# Fitting a minibinder to an acyl-CoA:acyl-CoA alkyltransferase

This site on the acyl-CoA:acyl-CoA alkyltransferase of Shewanella oneidensis poses a problem of mixed chemistry. Leucine, phenylalanine and methionine side chains lie among glutamines and positively charged residues, so a binder must cover nonpolar surface without stranding polar groups. Here an 84-residue minibinder is altered step by step, each variant made from the running best and compared with it. Nothing is measured in the lab: the structures are computed, and each effect is judged by a prediction model's score for the interface.

Target sequence: MKYSRVFINSLAYELAPVVVSSSELESRLAPLYQKFRIPMGQLAALTGITERRWWPKGHQLSDGAINAAHKAIAETGIDVAELGAVVYTGVCRDQHEPATACRIAAALGVSKDTAIYDISNACLGVLSGILDIANRIELGQIKAGMVVSCESARDIVDVTIDNMLADPTMQNFAQSLATLTGGSGAVAVILTDGSLPLTNVRKHQLLGASHLSAPQHHQLCQWGLQEVGHNIYREFMRTDAVTLLKEGVELAKHTWEHFLAQRNWLVEQVDKVICHQVGASNRKQVLSALNIPPEKEFPTYQLLGNMGTVSLPVTAAMAHDQGFLRPGDQVSFLGIGSGLNCMMLGIKW

Starting binder: SEEERAEIAAELRERSGEDPGFFEKLAAAVGPDSTEDEVRERARELGVDLDTDEDVDLVKYVAFAYRFRSGRDNPEEYLLEYLR

In silico complex, binder last:
């Protein structure tokens, strides 16, 4: 996919305020750790994640997304009436129906002409929303759009810990470890065709994107509902983290080759990369397989965990704010999500 | 028991000293879904006899931790510390 007139004008974010350490989660797992003789400190040692963040109890996902959207609007000075689309994306959502985007759009006061809907694509939701809006802009259908998301880990982590204690097997431990890395945050991304009068100077040009899929691996990471009694349902999440990493790296390697060919780039011509944030093993294996020096990547998983679809855009925003991403950089967003799907964006920063 | 764990942990450490590839072979042979009989068989093929269900659990954790850290750090150093 190639783009000629699509710009990212804002990457606004909100970090969840409650810091939760790996040590705190492990203290809740003490009986299981005693059974397997696992020393304390293993969650951080295995994942490279010492902290993550959670929203306060009772926090509504659309509230986090609304707050990030307000920051994006304030940063750009965009007239809300210019938004041709508002797309919510995330693993987490307020309810089955209506779309979570609807409450957000109402809070923003969008035009009645604004398209309002959700996209579900696991950790690739925000990148998918970016490309959806980018396509509408490239076709001349709209001049601006917003992707908004909020992810929350508290409830699924709490349930997973309860399930681990109720069934203290190595199989359940192995399938649950990735869930314990879960973090929370919100993001809002504004894209335009560059024609609108904005008050900020942020104007990152989307150049193109590439994607590959491996749907045969759809069972490697699942988050859903499981019936545990007559009309009684409980959330579950199970992840084959070792196989997911292996197959994810293979898919990413092929997607990277395809991406570089479509951009007509040598790997050395990529100045910076922003990856999905999963953990230390994932980072090392992905960068090695793609032949990317670690100094070209900006990690945030150590203190934020895996924030689902908001990890990559939040990391990009932080990297920009800290001067890692500089004007003129050839930047790649390297996204991978359960399915498996892999999506890579080329951006002139 | 503590004594039984200490015995199997010492045996695993000794095997790793005799065969630098021991933990890698163990991790390749044993998964979290392996049955007790499969784990005992694979361990026996690598020169280790497992006496208890706790020995089986310990070996499954060792195999898992090796695979999880592989390609990142020195997983053998971590495992030797865990087995101490």
């Amino acid at each position: 996919m190639k783009y000629s007139r699509v710009f990212i004008n804002s990457l606004a974010y909100e970090l969840a305020p409650v810091v939760v350490s790996s040590s705190e989660l492990e203290s809740r797992l003490a009986p299981l750790y005693q059974k397997f003789r696992i020393p304390m400190g293993q969650l951080a040692a295995l994942t490279g994640i010492t902290e993550r963040r959670w929203w306060p109890k009772g926090h509504q996902l659309s509230d986090g997304a609304i707050n990030a959207a307000h920051k994006a609007i304030a940063e750009t000075g965009i007239d809300v009436a210019e938004l041709g689309a508002v797309v919510y994306t995330g693993v987490c959502r307020d309810q089955h129906e209506p779309a979570t985007a609807c409450r957000i759009a109402a809070a923003l006061g969008v035009s009645k002409d604004t398209a309002i809907y959700d996209i579900s694509n696991a950790c690739l939701g925000v990148l998918s929303g970016i490309l959806d809006i980018a396509n509408r802009i490239e076709l001349g259908q709209i001049k601006a759009g917003m992707v908004v998301s909020c992810e929350s880990a508290r409830d699924i982590v709490d349930v997973t810990i309860d399930n681990m204690l109720a069934d203290p097997t190595m199989q359940n431990f192995a399938q649950s470890l990735a869930t314990l890395t879960g973090g929370s945050g919100a993001v809002a991304v504004i894209l335009t065709d560059g024609s609108l009068p904005l008050t900020n100077v942020r104007k990152h040009q989307l150049l193109g994107a590439s994607h590959l899929s491996a749907p045969q691996h759809h069972q490697l990471c699942q988050w859903g509902l499981q019936e545990v009694g007559h009309n009684i349902y409980r959330e579950f999440m199970r992840t084959d983290a070792v196989t997911l990493l292996k197959e994810g790296v293979e898919l990413a390697k092929h997607t990277w080759e395809h991406f570089l060919a479509q951009r007509n780039w040598l790997v050395e011509q990529v100045d910076k990369v922003i990856c999905h944030q999963v953990g230390a093993s994932n980072r090392k294996q992905v960068l090695s397989a793609l032949n990317i020096p670690p100094e070209k990547e900006f990690p945030t998983y150590q203190l934020l965990g895996n924030m689902g679809t908001v990890s990559l855009p939040v990391t990009a925003a932080m990297a920009h704010d800290q001067g890692f991403l500089r004007p003129g950089d050839q930047v790649s967003f390297l996204g991978i999500g359960s399915g498996l799907n892999c999506m890579m964006l080329g951006i002139k920063w | 028991s503590e004594e039984e764990r200490a015995e199997i942990a010492a045996e695993l450490r000794e095997r790793s000293g005799e065969d630098p590839g021991f933990f890698e072979k163990l991790a390749a042979a044993v998964g979290p879904d392996s049955t007790e009989d499969e784990v005992r068989e694979r361990a026996r093929e690598l020169g280790v006899d497992l006496d208890t269900d706790e020995d089986v659990d310990l070996v499954k954790y060792v195999a898992f931790a090796y695979r999880f850290r592989s390609g990142r750090d020195n997983p053998e150093e971590y495992l030797l510390e865990y087995l101490r």

## Step 1: E2D

Predicted affinity is essentially unchanged by E2D, and the running best stays. In the binder's first helix, glutamate and the shorter aspartate both form a salt bridge with target R37. Either length apparently brings the charge close enough.

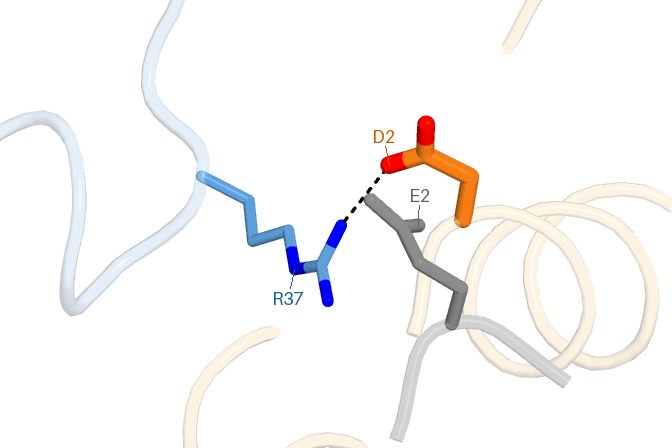
E2D beside target R37, with the old side chain gray, the new one orange and target residues blue. Here and below, any dashes link polar atoms that lie close in one sampled model; the text follows the consensus of the predictions, so the two can differ.

## Step 2: R72L

R72L is superior by the score and becomes the running best. From the loop after binder helix 4, arginine hydrogen-bonds to the backbone of target A45 and L46 and rests against A280 and S281. Leucine gives up the hydrogen bonds but keeps the packing. It may cover this patch without the cost of pulling a charged group out of water.

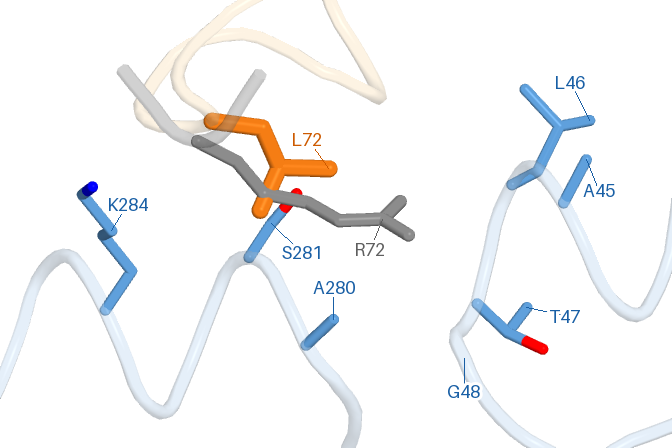
R72L among target A45, L46, A280, S281 and K284.

## Step 3: Y61N

With Y61N, predicted affinity decreases sharply, and the substitution is dropped. The tyrosine, on binder helix 4, lies against target I38, M170 and F173, whereas the asparagine variant cannot be placed on the target with confidence. A small polar amide probably cannot replace a broad ring among these hydrophobic side chains.

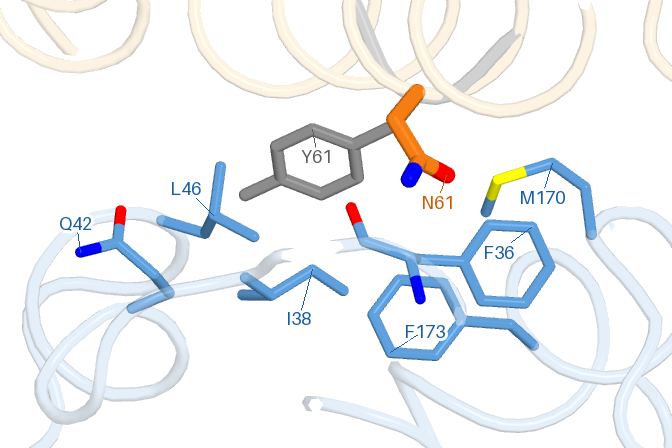
Y61N laid onto the earlier design's pose, near target I38, M170 and F173.

## Step 4: G71D

The G71D variant is inferior by the score and is set aside. The binder's loop glycine only grazes target K284 and Q285, while aspartate hydrogen-bonds to both, reaching K284 through a backbone interaction. However, binder Y61 loses target F173, binder S70 loses its bond to Q285, and binder Y78 loses L46. The new bonds seem to come at the expense of the wider fit, perhaps because the loop needs glycine's flexibility.

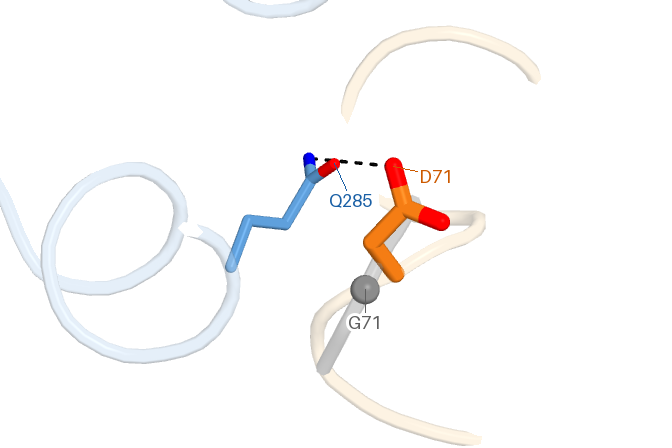
G71D next to target Q285.

## Step 5: Y82V

Y82V brings a large increase in predicted affinity and is carried forward. The tyrosine, in binder helix 5, hydrogen-bonds to the backbone of target F36 and leans on P39; valine only brushes P39 and Q42. Elsewhere, binder E4 and D55 gain salt bridges to target R37 and binder E54 packs against it, while binder S1 loses its bond to R37 and binder Y78 its packing on Q42. Removing the bulky ring may let the binder settle more favorably around that arginine.

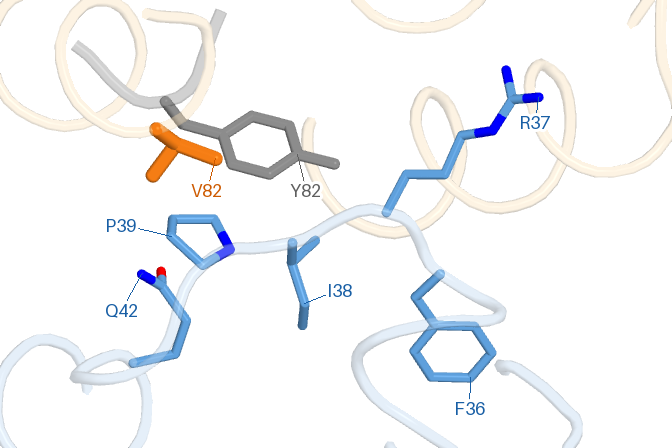
Y82V beside target F36, R37, P39 and Q42.

## Step 6: Y78D

Predicted affinity decreases with Y78D, so the tyrosine stays. On binder helix 5, it hydrogen-bonds to target Q42 and covers A45 and L46. Aspartate makes no lasting contact, being presumably too short and too polar for this surface. A new contact between binder F68 and target V242 does not compensate.

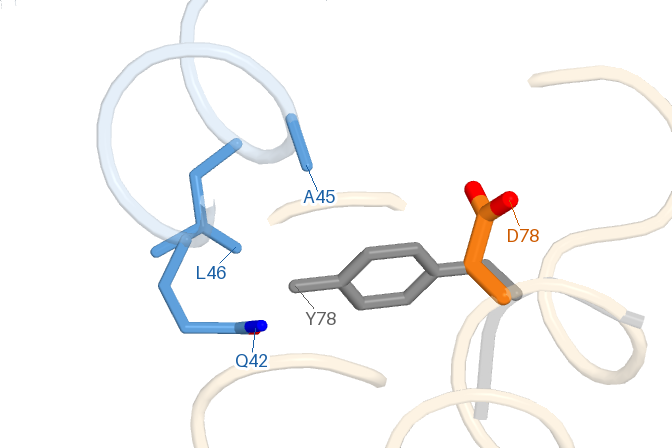
Y78D with target Q42, A45 and L46.

## Step 7: E81R

E81R scores level with the running best and is not kept. Neither side chain at this position in binder helix 5 holds a contact with the target, which likely explains why reversing the charge matters so little.

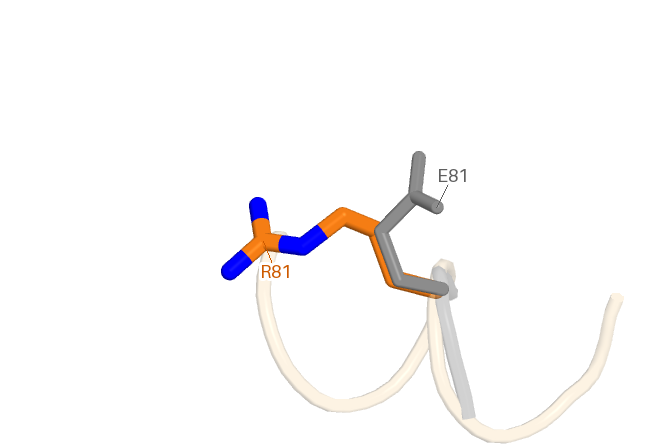
E81R, with no target residue close enough to draw.

## Step 8: D73E

D73E leaves predicted affinity about where it was, and the running best stands. The binder's loop aspartate forms a salt bridge with target K284, which glutamate hardly reaches. The ion pair may be worth little, as is common where water competes for both charges.

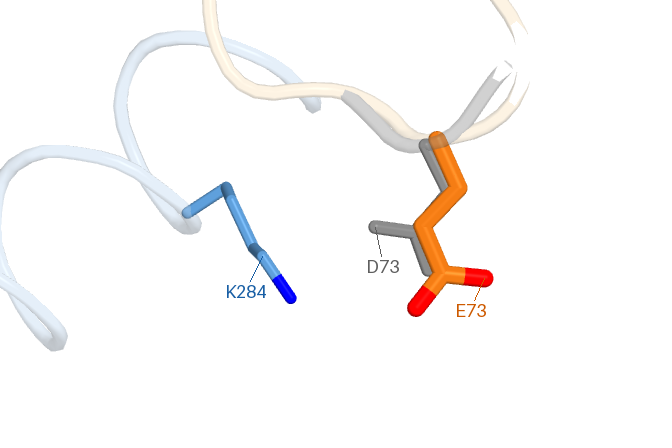
D73E near target K284.

## Step 9: R69N, D73N and Y78W

Together, R69N, D73N and Y78W are inferior by the score, and none is retained. At binder position 69 in helix 4, asparagine loses arginine's hydrogen bond to the target A45 backbone and most of its contact with L46. Binder N73 gives up the salt bridge to target K284, and binder W78 still covers A45 and L46 but lacks the bond to Q42. Binder L72 also slips off target A280. The cost cannot be assigned to any one substitution.

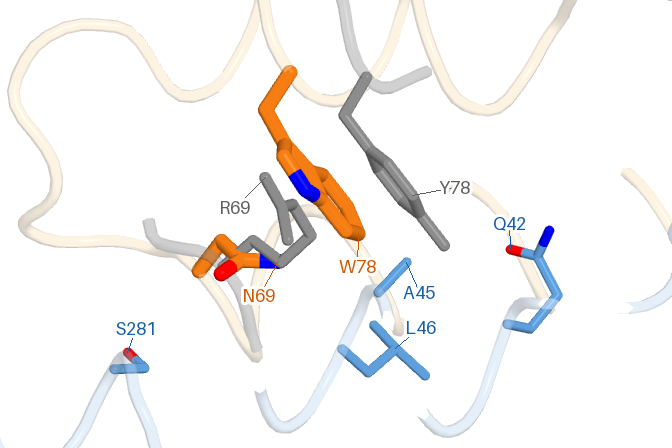
Y78W and R69N with target Q42, A45, L46 and S281.

## Step 10: E4D, R67A and R69I

Predicted affinity increases when E4D, R67A and R69I are combined, making this the running best. Binder D4 loses the salt bridge that glutamate makes with target R37. On binder helix 4, A67 still touches target V242, and I69 keeps the packing on L46 without arginine's bond to A45. Binder F68 gains contact with V242. Removing two positive charges beside hydrophobic target residues plausibly helps, though no substitution is tested alone.

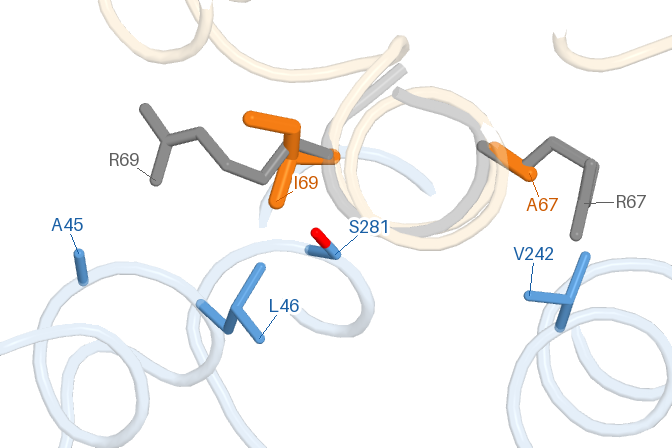
R69I and R67A with target A45, L46, V242 and S281.

## Step 11: G31A, I69Y and E81R

The combination of G31A, I69Y and E81R is neither superior nor inferior by the score, and it is not adopted. Binder positions 31 and 81 have no stable target contact before or after. Tyrosine at binder position 69 rests on target L46 as isoleucine does, and binder F68 adds target T47. A ring seems tolerable at 69 in this setting.

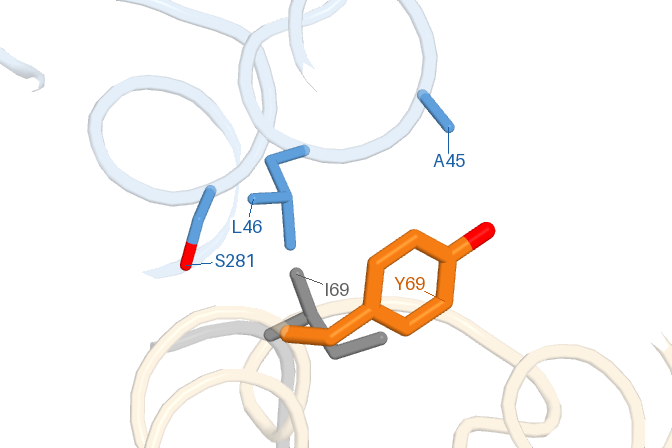
I69Y near target A45, L46 and S281.

## Step 12: R40V, E54P and E81R

R40V, E54P and E81R produce no clear shift in predicted affinity, so the running best holds. Binder positions 40, in helix 3, and 81 remain out of contact. Proline at 54, in binder helix 4, loses glutamate's packing on target R37, and binder Y78 loses target L46. Neither contact appears essential here.

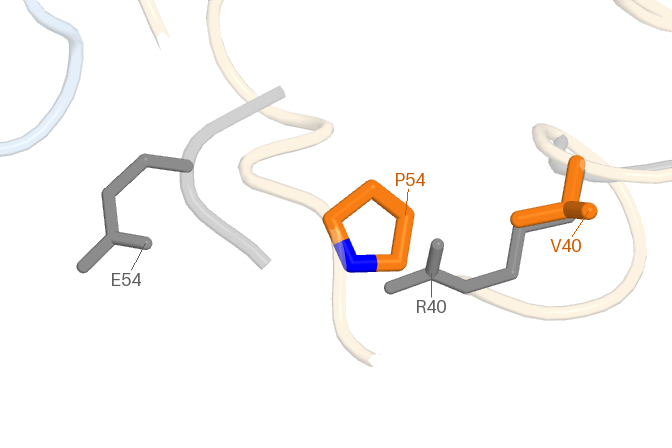
E54P and R40V, with the old binder laid onto the new pose and no target residue close enough to draw.

## Step 13: E54P, L58F and I69Y

With E54P, L58F and I69Y, the design is inferior by the score and is discarded. Binder P54 again leaves target R37, while F58 on the same helix packs against target I38, which leucine only skims. Binder Y69 adds a bond to the target A45 backbone and contact with S281, and binder D53 pairs with R37. Meanwhile binder F68 trades target A241 for S281, and binder L72 loses A280 and S281. Since E54P and I69Y each appear in a neutral variant, the bulk of F58 is a suspect, but so is the combination.

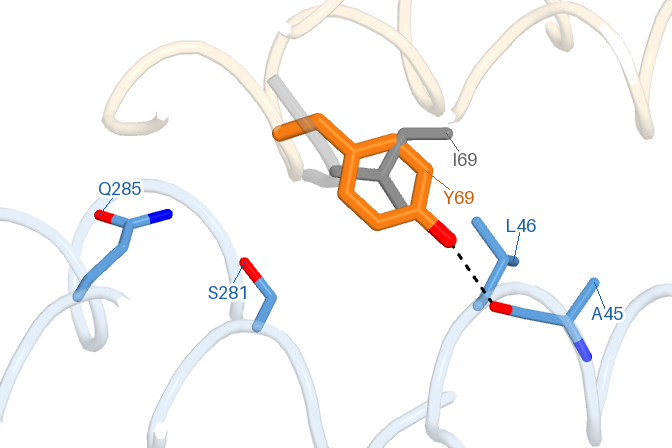
I69Y with target A45, L46, S281 and Q285.

## Step 14: S1Y, I69A and Y78G

Predicted affinity decreases steeply with S1Y, I69A and Y78G, and all are dropped. At the binder's N-terminus, tyrosine trades a backbone hydrogen bond with target R37 for packing on Q34. Binder A69 no longer reaches target L46, and binder G78 loses Q42, A45 and L46. Uncovering L46 at two positions is a likely cause, consistent with step 6, although the effects are not separated.

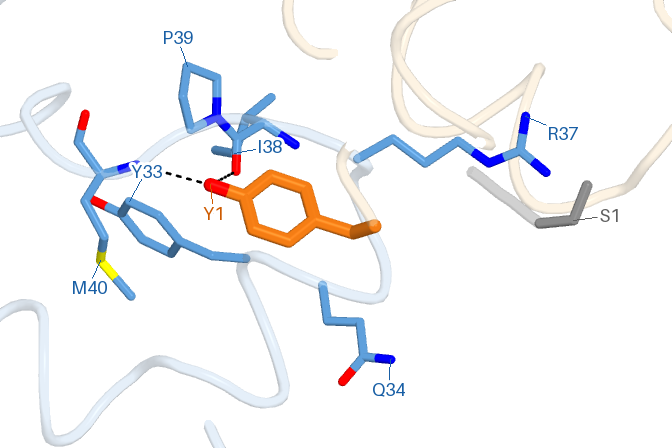
S1Y near target Q34, R37 and P39, with the old binder laid onto the new pose.

## Step 15: T52D

The score is about the same with T52D, which is not carried forward. Neither threonine nor aspartate in this binder loop engages the target steadily. Binder E54 loses its packing on target R37, again with no evident penalty.

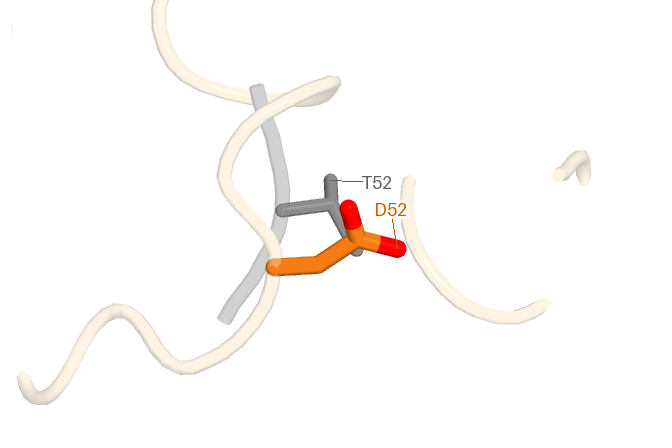
T52D, with no target residue near enough to show.

## Step 16: E54K, A67L and D73Y

The variant carrying E54K, A67L and D73Y is inferior by the score and does not replace the running best. Binder K54 scarcely meets target R37, binder L67 touches V242 as alanine does, and binder Y73 forfeits the salt bridge to K284. Binder F64 gains target M170, while binder Y78 loses L46. Removing two acids near positive target residues, and replacing one with a like charge, may be unfavorable, but the individual effects are unknown.

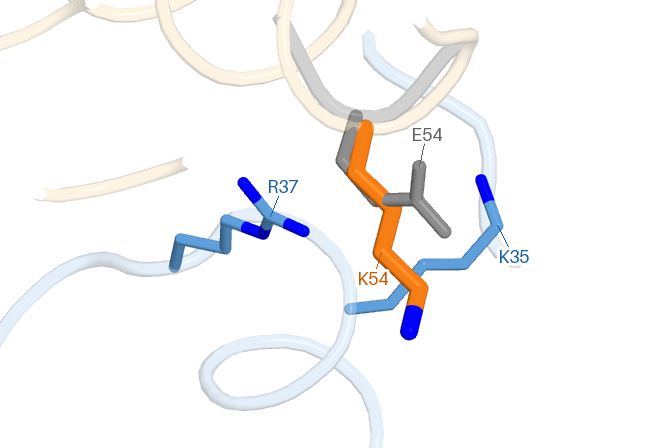
E54K beside target K35 and R37.

## The final design

The overall best is the design from step 10, carrying E4D, R67A, R69I, R72L and Y82V. It is far superior to the start by the score, and its interface is predicted with confidence.

Final binder: SEEDRAEIAAELRERSGEDPGFFEKLAAAVGPDSTEDEVRERARELGVDLDTDEDVDLVKYVAFAYAFISGLDNPEEYLLEVLR

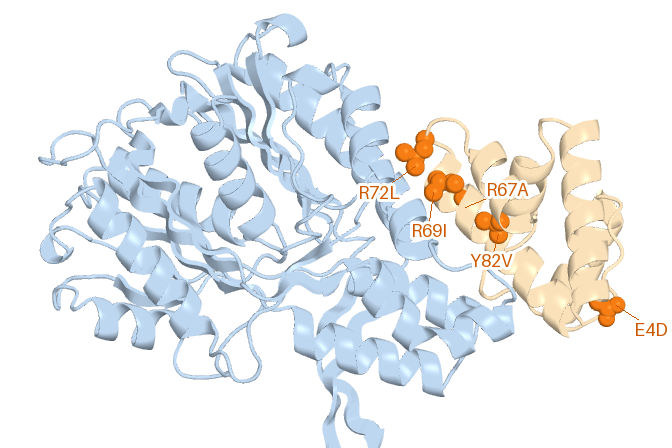
The final complex, with the target pale blue, the binder pale orange and side chains that differ from the start as orange spheres.

## What this target wants

The predictions favor a hydrophobic core built on binder helix 4. Binder Y61 spans target I38, L46, M170 and F173 and hydrogen-bonds to Q42. Binder F64 and F68 cover target L177 and V242, though neither is varied here. From helix 5, binder Y78 combines packing on target A45 and L46 with another bond to Q42. Both tyrosine positions appear to need a large ring, and short polar replacements fare poorly.

Around this core, the predictions favor leucine over arginine at binder position 72 and valine over tyrosine at 82, even though both substitutions sacrifice hydrogen bonds. Alanine at 67 and isoleucine at 69 are supported only jointly with E4D. Glycine is preferred to aspartate at 71, despite the extra bonds aspartate makes.

At the rim, binder D57 and D73 pair with target K35 and K284, and several binder residues gather around target R37, but individual contacts with R37 and K284 often prove dispensable. The predictions chiefly argue against shrinking the two tyrosines, uncovering target L46, and adding contacts that displace the existing hydrophobic packing.